Mutations in a nanobody directed at a Bacteroidales winged helix-turn-helix protein

The target was a winged helix-turn-helix domain-containing protein from Bacteroidales, or possibly one domain of it.

Target sequence: MDKEQIGELAGIIWRTLNEKGKLSFEALLHETMLDSESVSTAIGWLAREDKIRFDEQNGITAFYVYHERYY

Starting nanobody (VHH): QVQLVESGGGLVQAGGSLRLSCAASGITLRNSIAGWYRQAPGKERELVAGIIAGIGRTYYADSVKGRFTISRDNAKNTVYLQMNSLKPEDTAVYYCAAKDTGPASGPYWGQGTQVTVSS

Folding the sequences together gives this model.
Amino acid sequence: MDKEQIGELAGIIWRTLNEKGKLSFEALLHETMLDSESVSTAIGWLAREDKIRFDEQNGITAFYVYHERYY
Amino acid sequence: QVQLVESGGGLVQAGGSLRLSCAASGITLRNSIAGWYRQAPGKERELVAGIIAGIGRTYYADSVKGRFTISRDNAKNTVYLQMNSLKPEDTAVYYCAAKDTGPASGPYWGQGTQVTVSS
């Protein structure tokens, strides 16, 4: 998997979160039809670029697109 | 309306081969993520193989790597799963699924086709 593919996978994950709201890793697998490696790689890319935030409830991590509209 | 129709399932002896087809209408597979899932009785549905439009990425469950190959024919709007070296544990209902990579809805699912591998 190269940087171009990672960028495209990141785009897919970002758009899914932007459209569907906060989703867990498992929900992302189901919503995107991607394998775990693809989703994990995209999440890592988006996190490094500060495009998403992590939230944990009941031991389950979920991801969402961060918007700083209140500032 | 989106419709996915699987075909090519059946009964085959262990070591044999089958080719599954999934004909799509209402969705253009050249713009889609498409894949095959399977569900054996008493088990959860699992991803078998997927193919992503545009970036040429394919992916497979570990249990089928080297034996199964997913491919797409954009002119026929059809996705295929070539299944070689079949084992009894591959016995399941196989489902085609697809979704648009843009802001469209989905995933959409076919009705499933039975694959039975006898020992």

The site comprised a helical stretch from Glu4 to Lys20 and a region from Glu31 to Ser38, where the hydrophobic loop residues Met33 and Leu34 preceded the acidic Asp35 and Glu37. All structures and outcomes were computed, and experiments might show otherwise. Each round mutated the baseline, the best design up to that point. Mutated residues belong to the binder and their contact partners to the target; numbering is sequential, not by an antibody scheme.

Round 1 combined I33T, I52K and I55L. In CDR1, Ile33 had touched target Ile12 and Met33; in CDR2, Ile52 had touched Leu34, and Ile55 had met Gln5, Glu8 and Leu9. In short, predicted binding was far worse. No reliable pose emerged, perhaps because polar groups had replaced hydrophobic contacts.

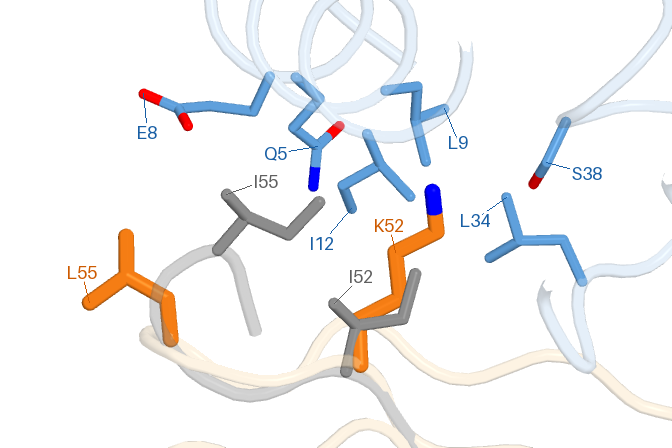
I55L and I52K overlaid on the baseline pose, with old side chains gray, new ones orange and target residues, including Gln5, Leu9 and Leu34, blue. Here and below, any dashes link polar atoms that lie close in one sampled model; the text follows the consensus of the predictions, so the two can differ.

Round 2 introduced R57Q, T101D and P107M. Arg57 had formed salt bridges with Asp35 and Glu37, while in CDR3 the Thr101 backbone had hydrogen-bonded to Arg15 and Pro107 had touched Met33. Against the baseline, the variant lost heavily on predicted affinity. It could not be placed confidently, and its more negative charge may have suited the acidic site poorly.

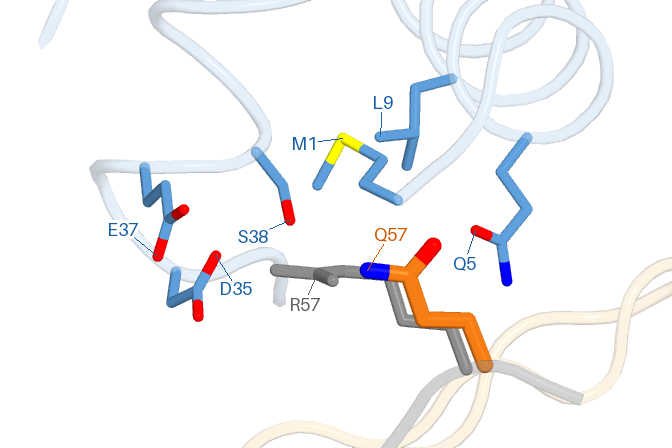
R57Q with target Asp35, Glu37 and Ser38.

Round 3 tested I33F, R57L and A97V. Ile33 and Ala97 had rested against Met33, and Arg57 had bridged the acidic pair. The modelled grip was much looser than before. The pose was uncertain, but lost charge pairing and crowding at Met33 were plausible causes.

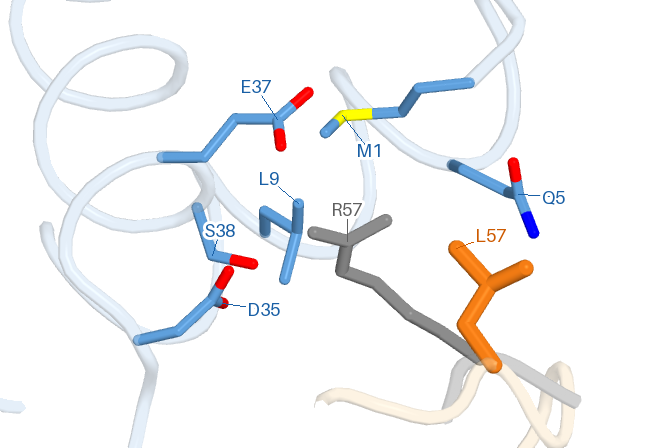
R57L overlaid on the baseline pose, near target Asp35 and Glu37.

Round 4 made Y59D, A97T and P103K. Tyr59 had lain against Leu34 and Asp35, Ala97 had touched Met33, and Pro103 had grazed Glu19. Carrying these mutations, the nanobody was predicted to bind far worse. No dependable pose resulted; binder Asp59 may have repelled target Asp35.

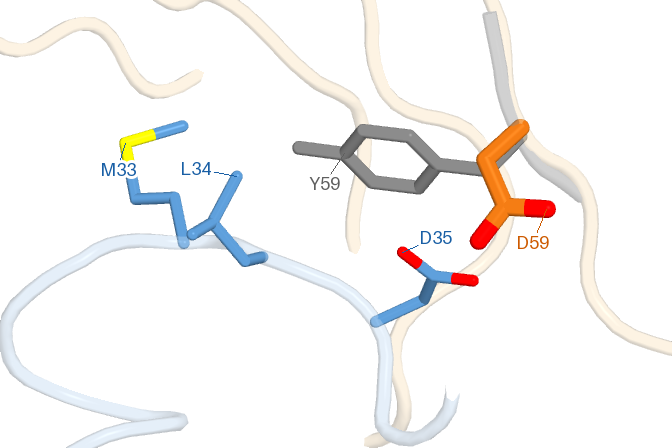
Y59D overlaid on the baseline pose, near target Met33, Leu34 and Asp35.

Round 5 paired Y59H with P107N. Tyr59 had hydrogen-bonded to the backbone of Met33, a residue Pro107 also touched. The computed verdict was far worse. His59 hydrogen-bonded to Asp35 but lost Leu34, and Asn107 bonded to the Glu31 backbone. New polar contacts apparently could not replace hydrophobic packing.

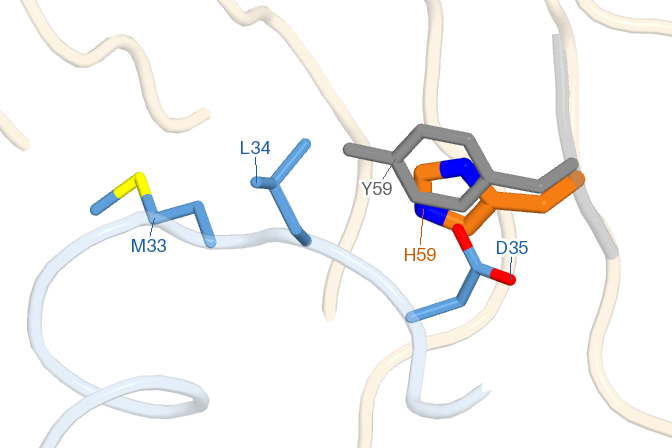
Y59H with target Met33, Leu34 and Asp35.

Round 6 combined I52V, G54R and I55V. Ile52 had touched Leu34, Gly54 had lacked a steady partner, and Ile55 had lain along Gln5, Glu8 and Leu9. The variant beat the baseline on predicted affinity and replaced it. Arg54 formed a salt bridge with Glu8, Val55 reached Glu4 and kept a backbone hydrogen bond to Gln5, and Val52 made only glancing contacts. The added charge pair probably helped, although no mutation was tested alone.

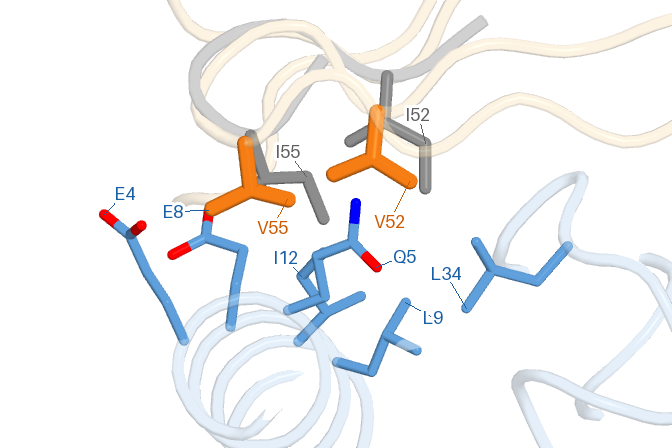
I55V and I52V with target Glu4, Gln5, Glu8 and Leu34.

Round 7 introduced R57Q and P107L, changing the arginine at Asp35 and Glu37 and the proline at Met33. The predicted hold was much weaker. Leu107 still touched Met33, and Gln57 kept a hydrogen bond to Ser38 but lacked both salt bridges, suggesting that a neutral amide could not stand in for the charge.

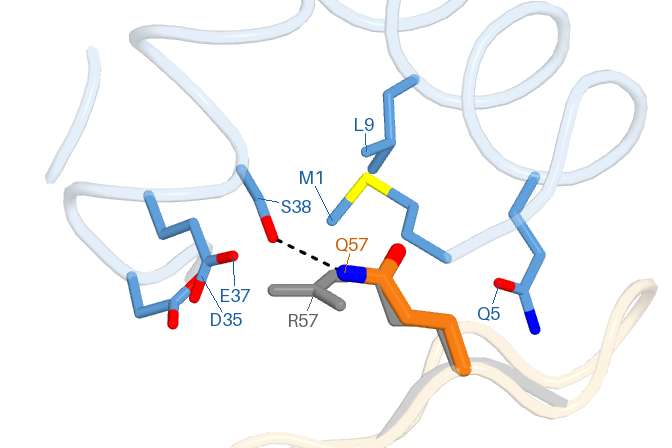
R57Q with target Gln5, Asp35, Glu37 and Ser38.

Round 8 tested G35D and K99R. Binder Gly35 had brushed Met33, and Lys99 had lain across Glu31, Thr32 and Met33. With this pair, the nanobody was expected to bind far worse. Its placement was unresolved; a carboxylate beside the hydrophobic methionine may have been costly.

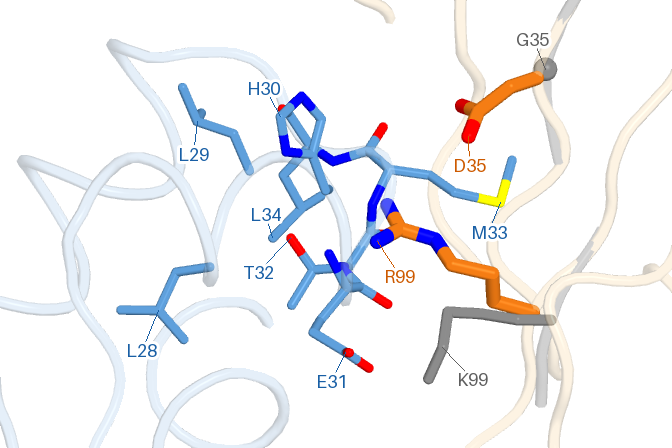
K99R and G35D overlaid on the baseline pose, near target Glu31, Thr32 and Met33.

Round 9 made I33Q, A97F and K99L, at three positions that had all touched Met33. In brief, the prediction was far worse. Gln33 hydrogen-bonded to the target backbone but lost Ile12, Phe97 touched Met33, and Leu99 only skimmed Glu31 and Thr32. Binder Arg57 also lost its bridge to Asp35, so remodelling around the methionine may have disturbed the wider interface.

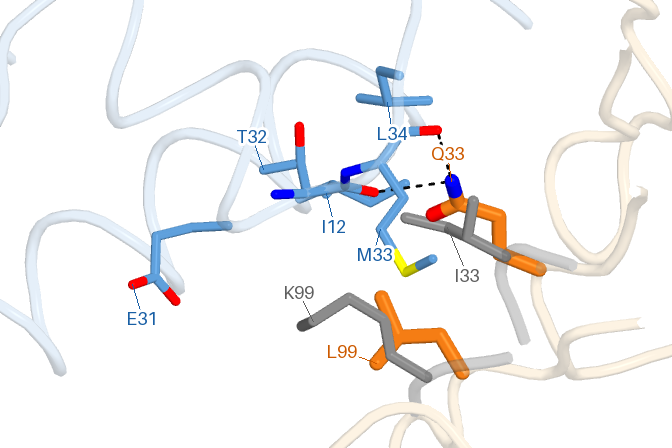
I33Q and K99L with target Ile12, Thr32 and Met33.

Round 10 paired G102S with A104V. Gly102 had grazed Arg15, and Ala104 had made no steady contact. The variant roughly tied with the baseline on predicted affinity and was not kept. Both new residues touched Arg15 and Val104 reached Glu19, gains perhaps offset by lost contacts with Met33.

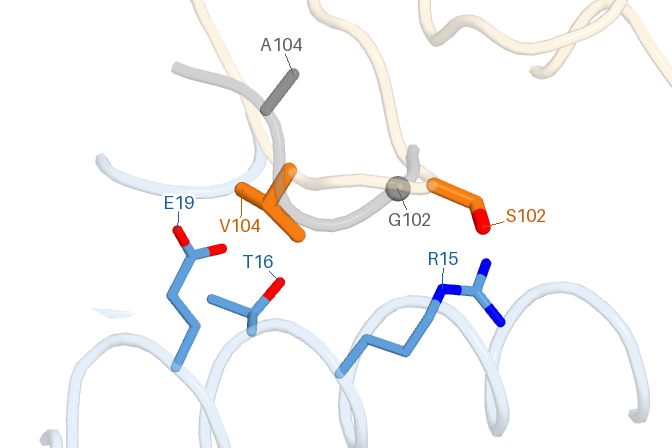
A104V and G102S with target Arg15, Thr16 and Glu19.

Round 11 combined I33V and G102S. Ile33 had touched Ile12, Met33 and Leu34, and Gly102 had brushed Arg15. The modelled grip was about as tight as before, and the baseline stood. Ser102 met Arg15, while Val33 lost Ile12 but held both loop residues, suggesting that a smaller aliphatic side chain could suffice.

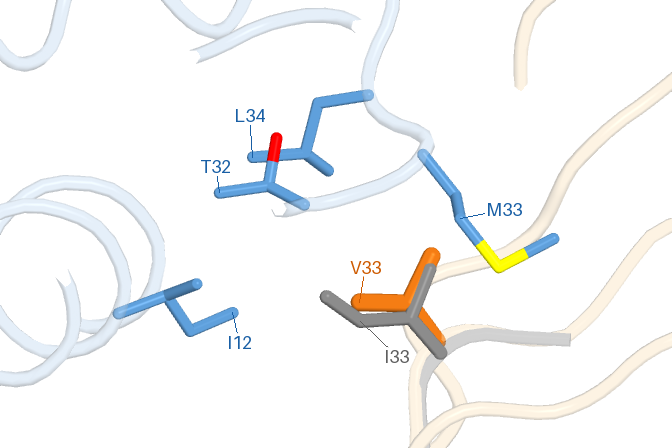
I33V with target Ile12, Met33 and Leu34.

Round 12 introduced G35P and Y59W. Gly35 had scarcely reached Met33, whereas Tyr59 had bonded to its backbone and covered the loop through Asp35. Carrying both, the nanobody was predicted to bind better and became the baseline. Binder Pro35 and framework Trp109 now packed against Met33. Trp59 still covered Leu34 and Asp35 without the hydrogen bond, implying that hydrophobic enclosure of the loop mattered more than that bond.

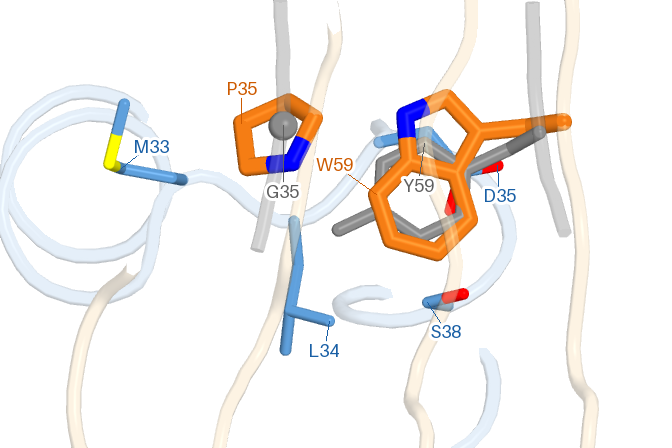
Y59W and G35P with target Met33, Leu34 and Asp35.

Round 13 tested G56R, A104I and P107R. Gly56 had grazed Gln5, Ala104 had grazed Glu19 and Lys20, and Pro107 had touched Met33. Put simply, predicted binding was far worse. Arg56 paired with Glu4 and Arg107 with Glu31, while Ile104 found no steady partner. Binder Arg54 lost its bridge to Glu8, but the contacts did not fully explain so large a drop.

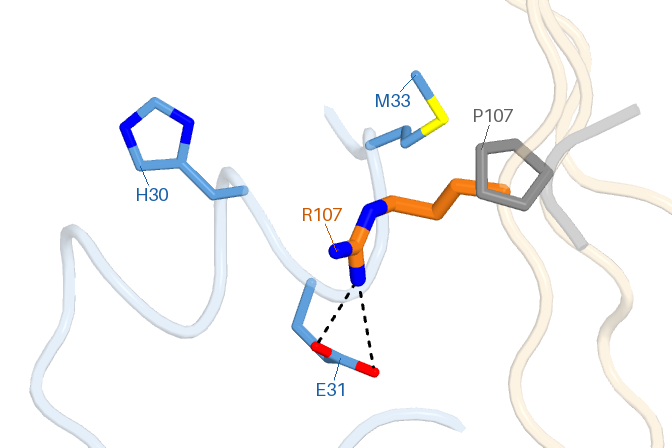
P107R with target His30, Glu31 and Met33.

Round 14 made R57S and G102I. Arg57 had engaged Asp35, Glu37 and Ser38 as well as Met1, Gln5 and Leu9; Gly102 had skimmed Arg15 and Glu19. The variant lost to the baseline on computed affinity. Ile102 met Arg15, but Ser57 retained only Gln5, probably being too short to span the site.

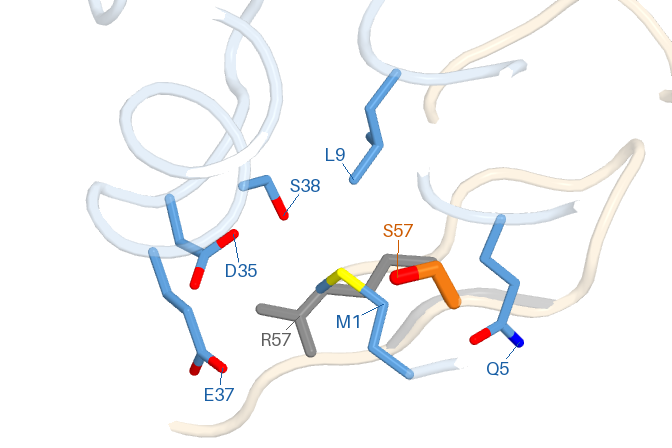
R57S with target Gln5, Asp35 and Glu37.

Round 15 paired R57G with W59D. Both original residues had contacted Asp35, and Trp59 had also covered Leu34. The predicted hold was far looser. No credible pose was found, plausibly because a positive charge and an aromatic surface had given way to an acid near Asp35.

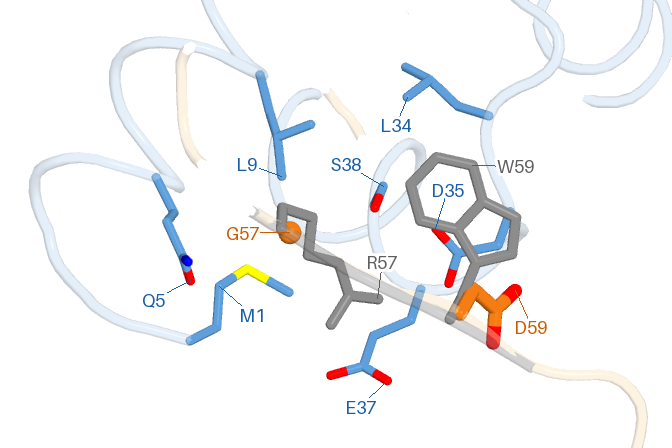
R57G and W59D overlaid on the baseline pose, near target Leu34, Asp35 and Glu37.

Round 16 combined R57Y with the reversions P35G and W59Y. Arg57 had bridged the acidic pair, Pro35 had touched Met33, and Trp59 had covered Leu34 and Asp35. So mutated, the nanobody was expected to bind far worse. Tyr57 hydrogen-bonded to Asp35 and Ser38 without salt bridges, and binder Ile33, Gly35 and Trp109 no longer packed against Met33. Both losses probably contributed.

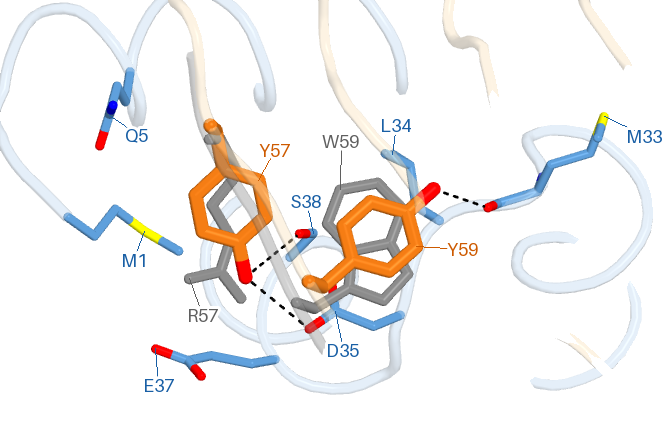
R57Y and W59Y with target Met33, Asp35, Glu37 and Ser38.

Round 17 introduced V55I, R57L and G102R. Val55 had touched Glu4, Gln5 and Glu8, Arg57 had paired with Asp35 and Glu37, and Gly102 had brushed Arg15 and Glu19. In sum, modelled binding was far worse. Leu57 kept only Met1 and Leu9, and Arg102 bridged to Glu8 but sat close to Arg15. Lost attraction at position 57 and this repulsion may have outweighed the gains.

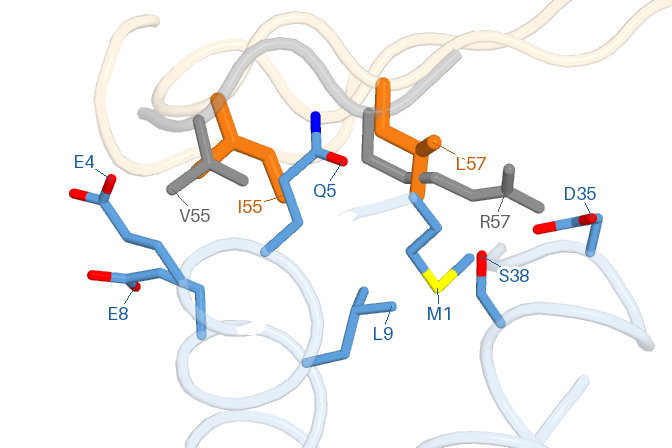
R57L and V55I with target Met1, Gln5, Glu8 and Leu9.

The best design came from round 12 and carried G35P, I52V, G54R, I55V and Y59W. It had a confidently modelled interface and was predicted to bind far better than the starting nanobody.

Final sequence: QVQLVESGGGLVQAGGSLRLSCAASGITLRNSIAPWYRQAPGKERELVAGIVARVGRTWYADSVKGRFTISRDNAKNTVYLQMNSLKPEDTAVYYCAAKDTGPASGPYWGQGTQVTVSS

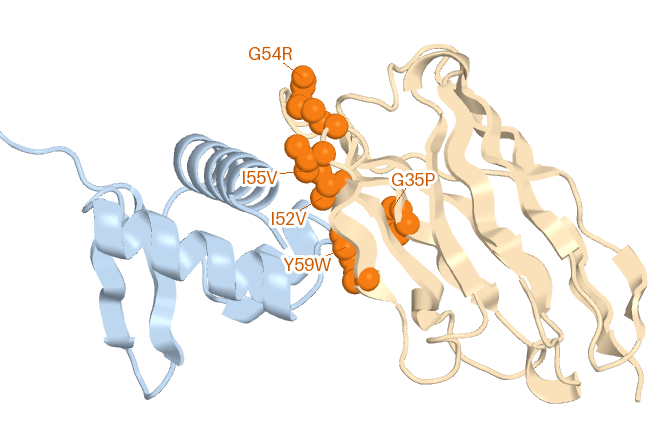
The whole final complex, with the target pale blue, the binder pale orange and side chains differing from the start as orange spheres.

Overall, the predictions favored a hydrophobic enclosure for target Met33, built from binder Ile33, Pro35, Tyr37, Pro107, Trp109 and the long side chain of Lys99, with valine tolerated at 33. They favored a large aromatic at binder position 59 over Leu34 and Asp35, a compact aliphatic at 55 beside Gln5, and arginines at 54, facing Glu8, and at 57, facing Asp35 and Glu37. Every variant replacing Arg57 or Pro107 fared worse, although always alongside other mutations. The predictions also argued against adding acids near the target loop or trading packing for polar contacts, and variants with extra packing on Arg15 showed no net gain.